# Designing a minibinder for a hemerythrin-like protein

The target is a hemerythrin-like domain-containing protein from an Ignavibacteriales bacterium.

Target sequence: MTFIEITESEILNINTIDTQHIKIVELLNKLHDQLGAKFEEESKRLLIELKDTLREHFDTEEDLMKEHKYVNYFSHKLEHDRFFNKVKSYITEVDRGKIKLDLEFLKSAKRWFFNHFTLNDKKCAEFLLSKGVTH

Starting binder: SDEELEELVERFLRMLYEGGGDIEDIEELYWEVNEMIYERIKRLESDDDDDEDDEEEIEELKSLMKELEELWEKFREAQ

Here is the predicted structure of the unmutated complex.
Amino acid sequence: MTFIEITESEILNINTIDTQHIKIVELLNKLHDQLGAKFEEESKRLLIELKDTLREHFDTEEDLMKEHKYVNYFSHKLEHDRFFNKVKSYITEVDRGKIKLDLEFLKSAKRWFFNHFTLNDKKCAEFLLSKGVTH
Amino acid sequence: SDEELEELVERFLRMLYEGGGDIEDIEELYWEVNEMIYERIKRLESDDDDDEDDEEEIEELKSLMKELEELWEKFREAQ
């Protein structure tokens, strides 16, 4: 059973954004597969890849929102900043050996992803599509 | 500063309701106001001294940002 599934209802039809959402989900699923693994090196590698992918994705959305003067740019960016900081802090604690990758972090990231998609990304994508942004 | 933000908000509201300037000028002011609010929230959130007063100010700033977003969105839709 897959931890996170993207369906047609999660496709925004902006190619770069959709590709990045799929990659984020794939990384979260790989991390879920690593729960309870004897060696932590793959979990740590995947967490860093998740962080780097999130930064790239947030930068992509924020650059588009800023370029087109999206009304909710600043409030949308605040939501990105908060989650990214949580991910960075989590990785630091894992790197220091203070905690291990756990299901609660992954559930939190899944919940954040779908809530952020529903509350912020759908509206943003509708705006961007109206400006001709498709890729 | 508090005084700069109040002046910008007042000027934005005046332009919005009194019709001074074209829509591009109002948009630039809207952007400037919300950027200042955003930067202040970020400074308060990064403060190691996360006391009760900082949290209250952050909430007030977020509420202001949302109110301004709603006003600007309504104004744009009416154009």
């Amino acid at each position: 059973m897959t931890f996170i599934e993207i369906t047609e209802s999660e496709i925004l039809n902006i190619n770069t954004i959709d590709t990045q959402h799929i990659k984020i989900v794939e990384l979260l699923n790989k991390l879920h597969d690593q729960l309870g693994a004897k060696f932590e090196e793959e979990s740590k590698r995947l967490l860093i890849e998740l962080k780097d992918t999130l930064r790239e994705h947030f930068d992509t959305e924020e650059d588009l929102m800023k370029e087109h003067k999206y009304v909710n740019y600043f409030s949308h960016k605040l939501e990105h900043d908060r989650f990214f900081n949580k991910v960075k802090s989590y990785i630091t604690e894992v790197d220091r050996g203070k905690i291990k990758l756990d299901l609660e972090f992954l559930k939190s990231a899944k919940r954040w992803f779908f809530n952020h998609f529903t509350l912020n990304d759908k509206k943003c994508a509708e705006f961007l599509l109206s400006k001709g942004v498709t890729h | 500063s508090d005084e700069e933000l109040e002046e910008l908000v007042e000027r934005f509201l005046r332009m919005l309701y009194e019709g001074g300037g074209d829509i591009e000028d109002i948009e630039e002011l809207y952007w400037e106001v919300n950027e200042m609010i955003y930067e202040r929230i970020k400074r308060l959130e990064s403060d190691d001294d996360d006391d009760e007063d900082d949290e209250e100010e952050i909430e007030e700033l977020k509420s202001l940002m949302k109110e301004l977003e709603e006003l600007w969105e309504k104004f744009r839709e009416a154009q």

All structures and effects described here come from a computational model and, though plausible, have not been checked by experiment.

## Y38D/E45Y

What happens when helix 2 of the binder trades tyrosine and acid at these positions?

Prediction: The calculation disfavors this variant, so the starting binder remains the working design. Y38 lay against the target's F74, K77 and L78 and hydrogen-bonded to D81. In a shifted pose, D38 pairs with target K66 instead, while Y45 loses the salt bridge to target R82.

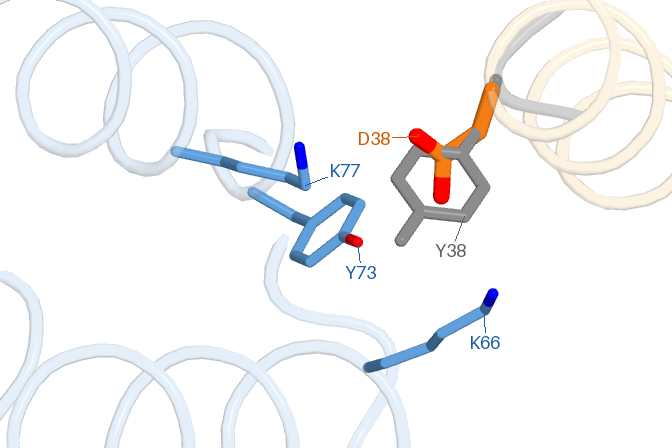
Y38D near target K66, Y73 and K77, with the old binder overlaid on the new pose (old side chain gray, new orange, target blue). Throughout, dashed lines are the polar contacts of just the one model drawn; some don't hold up in repeat predictions, and the text doesn't count them.

## E35R/E73L

How do a charge reversal in helix 2 and a leucine in helix 3 fare?

Prediction: The effect is about neutral, and neither mutation is kept. R35 rests on target F74 as the glutamate did, suggesting that charge matters little there. L73 gives up a salt bridge to target K123 and only grazes V71.

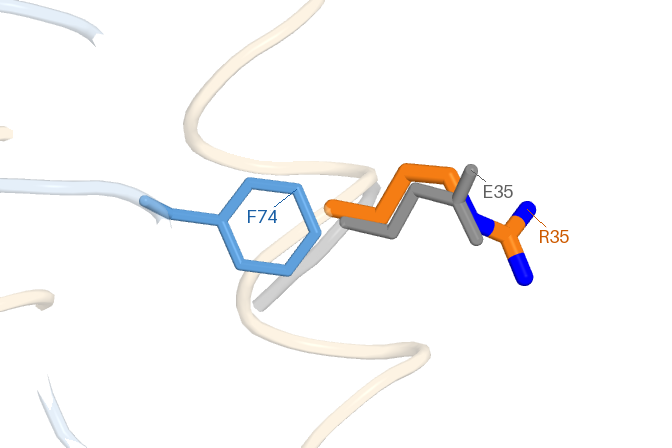
E35R beside target F74.

## W31F/E45D

What if two helix 2 side chains shrink but keep their chemistry?

Prediction: The effect is positive, and this becomes the working design. F31 keeps the tryptophan's contacts with target K69 and F74, exchanging K66 and Y73 for Y70. D45 still pairs with target R82, and binder E27 gains a salt bridge to K69. The smaller residues may seat the helix better, though neither can be credited alone.

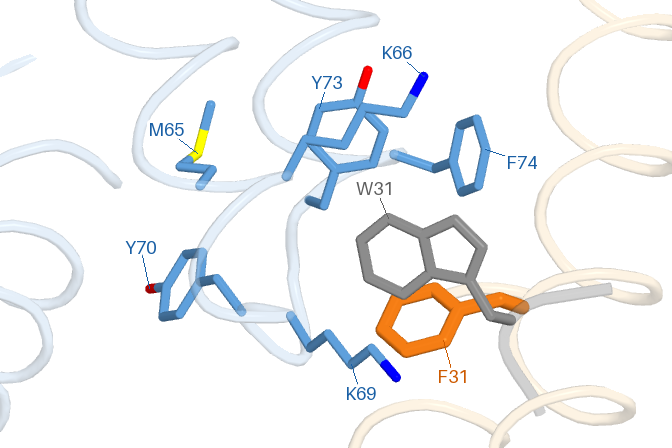
W31F among target M65, K66, K69, Y70, Y73 and F74.

## Y38H/D45E

What follows from a smaller ring at 38 and a longer acid at 45?

Prediction: The variant is strongly disfavored. H38 preserves the hydrogen bond to target D81 but no longer packs against L78 or D81, and E45 scarcely reaches R82. Glutamate made that salt bridge in the starting binder, so its length alone is an unlikely explanation.

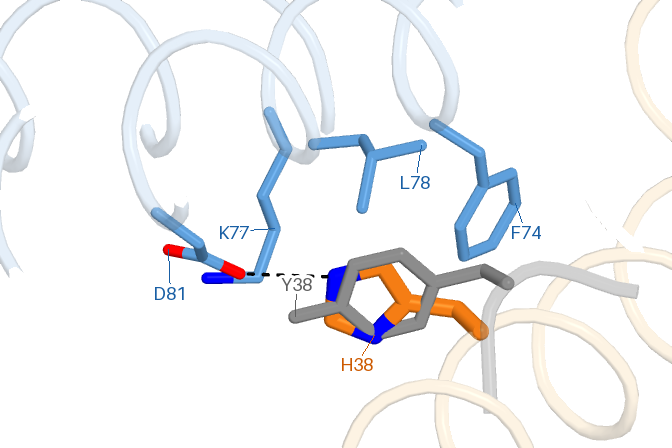
Y38H with target F74, K77, L78 and D81.

## D45Y/M65N

How does the binder respond to tyrosine at 45 and asparagine in helix 3?

Prediction: The effect is strongly negative. Y45 packs against and hydrogen-bonds to target R82, but without the charge pairing. Short, polar N65 abandons methionine's packing on target F74 and hardly touches S75. Binder salt bridges from E27 and K42 also disappear.

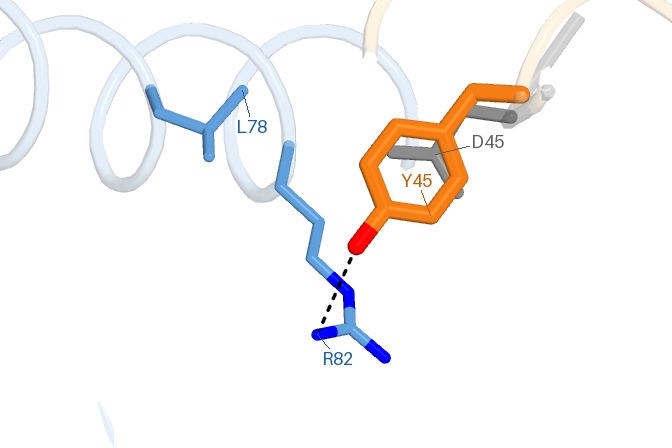
D45Y beside target L78 and R82.

## E35S/I41L

What do a serine and a leucine change along helix 2?

Prediction: The calculation disfavors the pair. S35 and L41 still touch target F74 and L78, respectively, as their predecessors did. The loss appears next door, where binder K42 parts from target D81.

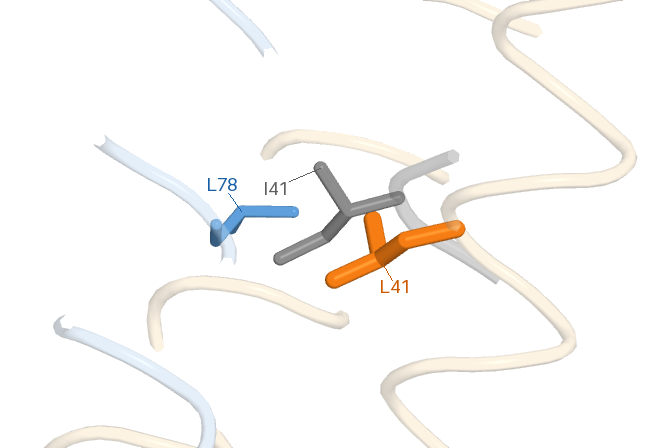
I41L against target L78.

## I41L/R76A

What if the same leucine accompanies an alanine in helix 3?

Prediction: The effect is negative. A76 drops arginine's faint contacts with target K69 and V71. L41 still meets target L78, but binder K42 again loses D81. The repetition suggests that isoleucine's branched shape helps position this stretch of helix.

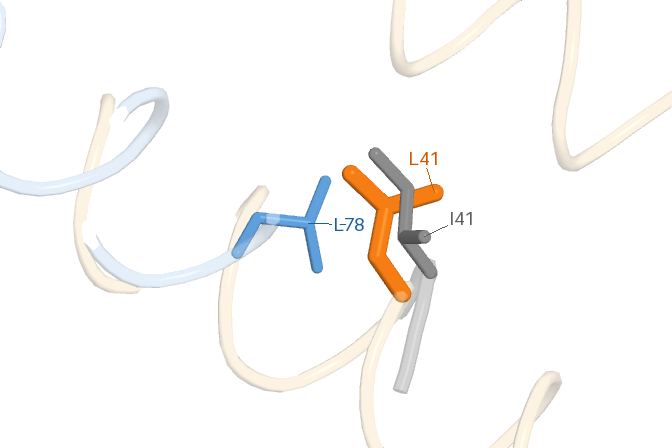
I41L next to target L78.

## E27Y/I41F

What comes of adding two aromatic rings to helix 2?

Prediction: This variant is heavily disfavored. Y27 replaces the salt bridge to target K69 with packing and backbone hydrogen bonds at K69 and V71, and F41 stays on L78. However, binder Y30 loses its hydrogen bond to target V71, and binder M65 leaves F74. The added bulk may displace established contacts.

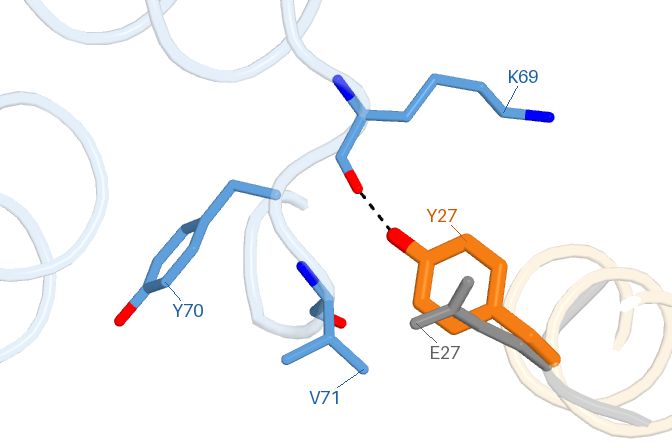
E27Y near target K69, Y70 and V71, with the old binder overlaid on the new pose.

## F31L/E69R

How do leucine in helix 2 and arginine in helix 3 compare with the working design?

Prediction: Little changes, and the mutations are not retained. L31 keeps target F74 and exchanges K69 and Y70 for V71, so a nonaromatic hydrophobe seems tolerable. R69 still lies against target N72 but lacks glutamate's hydrogen bond to S75.

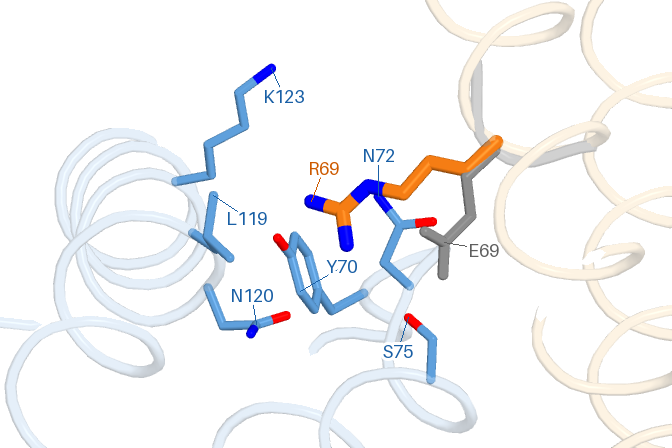
E69R with target Y70, N72, S75, L119, N120 and K123, the old binder overlaid on the new pose.

## E27T/E69Q

What happens when each contacting helix loses an acid?

Prediction: The calculation shows no clear preference, so the working design stands. T27 forfeits the salt bridge to target K69, and Q69 only brushes target N72, S75 and K123. Neither acid appears essential, although new contacts from binder Y30 and F31 may compensate.

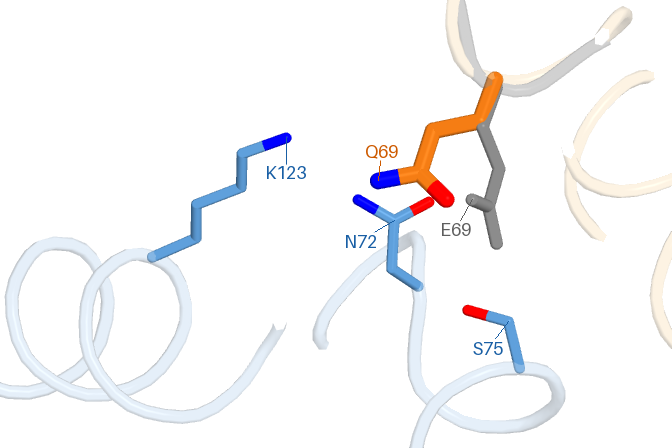
E69Q near target N72, S75 and K123, with the old binder overlaid on the new pose.

## E27K/D45N/E69D

What if three acids are reversed, neutralized and shortened, respectively?

Prediction: A large negative effect results. K27 touches target V71 instead of pairing with K69, and uncharged N45 lets go of R82. D69 trades its hydrogen bond to target S75 for one to N72 and a salt bridge to K123. Since removing the charge at 27 was tolerated, the lost R82 pairing or the added positive charge may matter more.

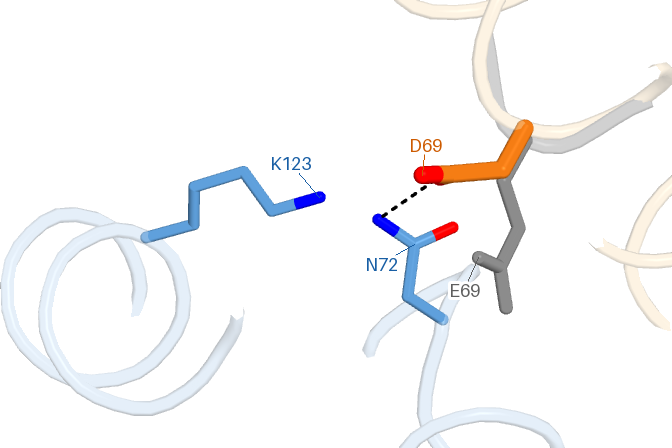
E69D with target N72 and K123, the old binder overlaid on the new pose.

## N34T/E73M

What do threonine in helix 2 and methionine in helix 3 bring?

Prediction: The calculation favors them, and both enter the working design. T34 packs on target F74 as asparagine did, and its methyl group may suit the ring better. M73 surrenders the salt bridge to target K123 and just skims V71. These contacts do not clearly explain the gain.

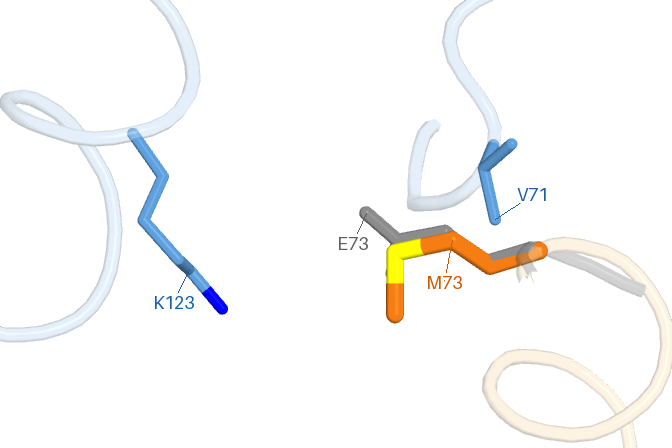
E73M near target V71 and K123.

## E35T/K42L/E55D

How does a leucine at 42 fare alongside changes at 35 and, in helix 3, at 55?

Prediction: The variant is strongly disfavored. T35 maintains contact with target F74, and D55 loses only a marginal touch on R82. L42 packs against target L78 and D81 but cannot form lysine's salt bridge. Leaving D81 beside a nonpolar group is a likely cost.

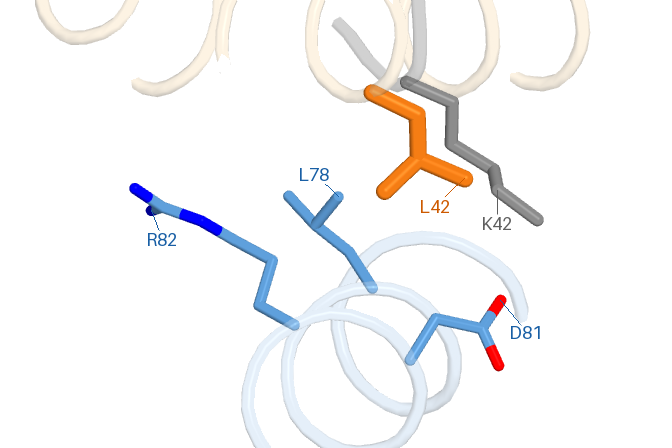
K42L with target L78, D81 and R82.

## Y30F/S46A/I58A

What follows from removing two hydroxyls in helix 2 and trimming a helix 3 residue?

Prediction: The effect is positive, and all three mutations are carried forward. F30 stays on target V71 without tyrosine's backbone hydrogen bond. Position 46 remains out of contact, and 58 still grazes target R82. Binder E59 now pairs with R82, while binder K62 gains target L78 and a salt bridge to E79. The smaller A58 may let helix 3 settle closer.

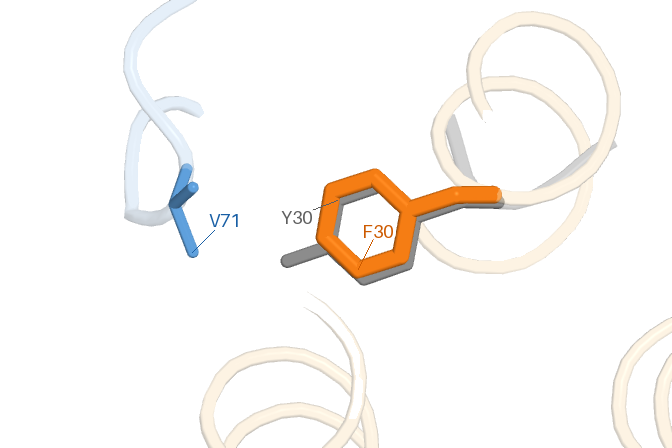
Y30F against target V71.

## F30L/Y38E

What if two helix 2 rings give way to leucine and glutamate?

Prediction: The calculation strongly disfavors this, and finds no reliable binding arrangement. F30 had covered target V71, and Y38 had spanned F74, K77, L78 and D81. An acid plausibly suits that partly nonpolar, D81-flanked patch poorly, but new contacts cannot be assigned.

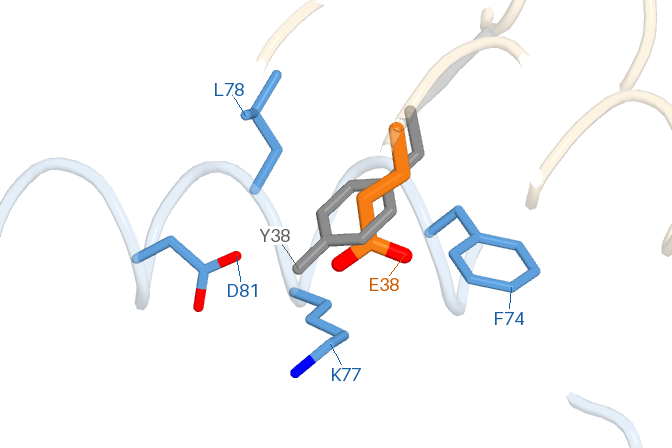
Y38E with target F74, K77, L78 and D81, the variant overlaid on the earlier design's pose.

## M65Y/M73L

What happens when two helix 3 methionines are replaced?

Prediction: The effect is sharply negative, with the binder's placement left uncertain. M73 had only skimmed target V71, and leucine there was tolerated earlier. Suspicion therefore falls on Y65, whose rigid ring may not fit where methionine lay against target F74 and S75.

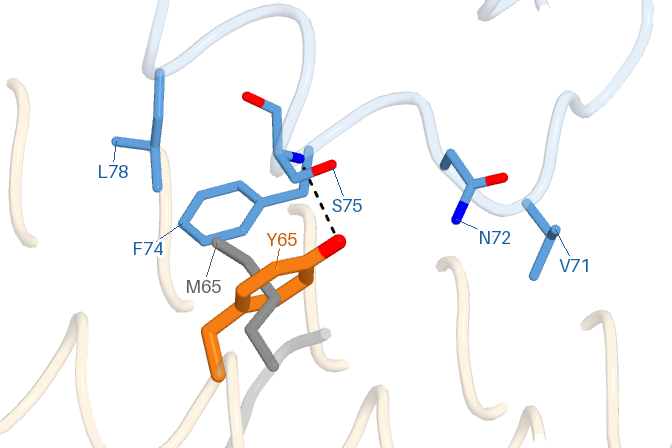
M65Y among target V71, N72, F74, S75 and L78.

## F31M/K62D

How do a flexible side chain at 31 and a charge reversal in helix 3 play out?

Prediction: The pair is disfavored. M31 only brushes target Y73 and F74, whereas phenylalanine packed on K69, Y70 and F74. D62 turns a like-charge approach to target R82 into a salt bridge, but gives up L78 and E79. Binder E59 also loses R82, so that pairing seems merely to change hands.

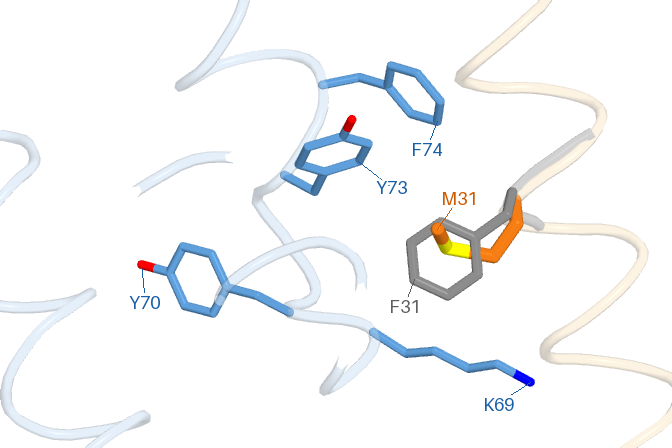
F31M near target K69, Y70, Y73 and F74.

## E35L/Y38R

What do leucine and arginine do in the middle of helix 2?

Prediction: The effect is strongly negative. The binder adopts another pose, in which neither residue keeps a stable contact. Both predecessors packed on target F74. Because position 35 has accepted other side chains without leaving F74, losing Y38 is the likelier cause.

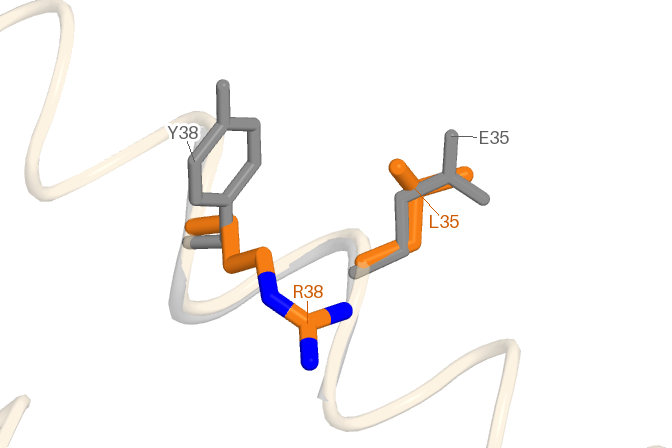
Y38R and E35L, with the old binder overlaid on the new pose and no target residue close enough to draw.

## The resulting design and the target's preferences

The best design combines Y30F/W31F/N34T/E45D/S46A/I58A/E73M. The calculation strongly favors it over the start and models its interface with confidence.

Final binder: SDEELEELVERFLRMLYEGGGDIEDIEELFFEVTEMIYERIKRLDADDDDDEDDEEEAEELKSLMKELEELWMKFREAQ

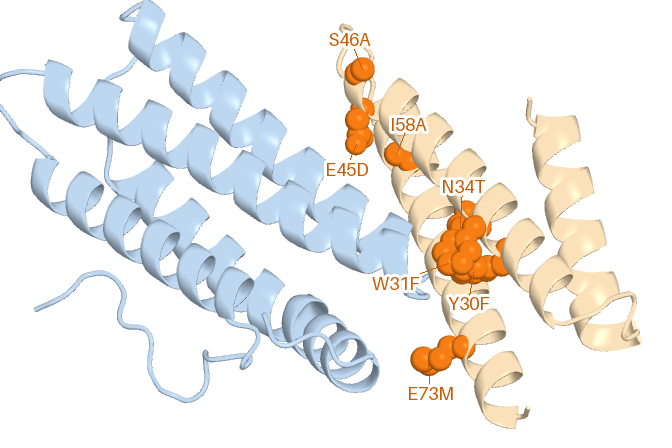
The final complex, with the target pale blue, the binder pale orange and mutated side chains as orange spheres.

The predictions favor nonpolar coverage of target V71, F74 and L78. Binder F30 and W72 cover V71, while F31, T34 and flexible M65 gather around F74, and branched I41 meets L78. Y38 appears central, combining broad ring packing with a hydrogen bond to target D81.

Beside this patch, they favor complementary charges: binder K42 for target D81, D45 and E59 for R82, and K62 for E79. Binder positions 27, 35, 69 and 73 seem more permissive.

The changes to avoid are replacing Y38, putting leucine or phenylalanine at 41, putting asparagine or tyrosine at 65, and removing the charge at 42 or 45. Every variant carrying one was disfavored, although each included other mutations, so the individual lessons remain inferences.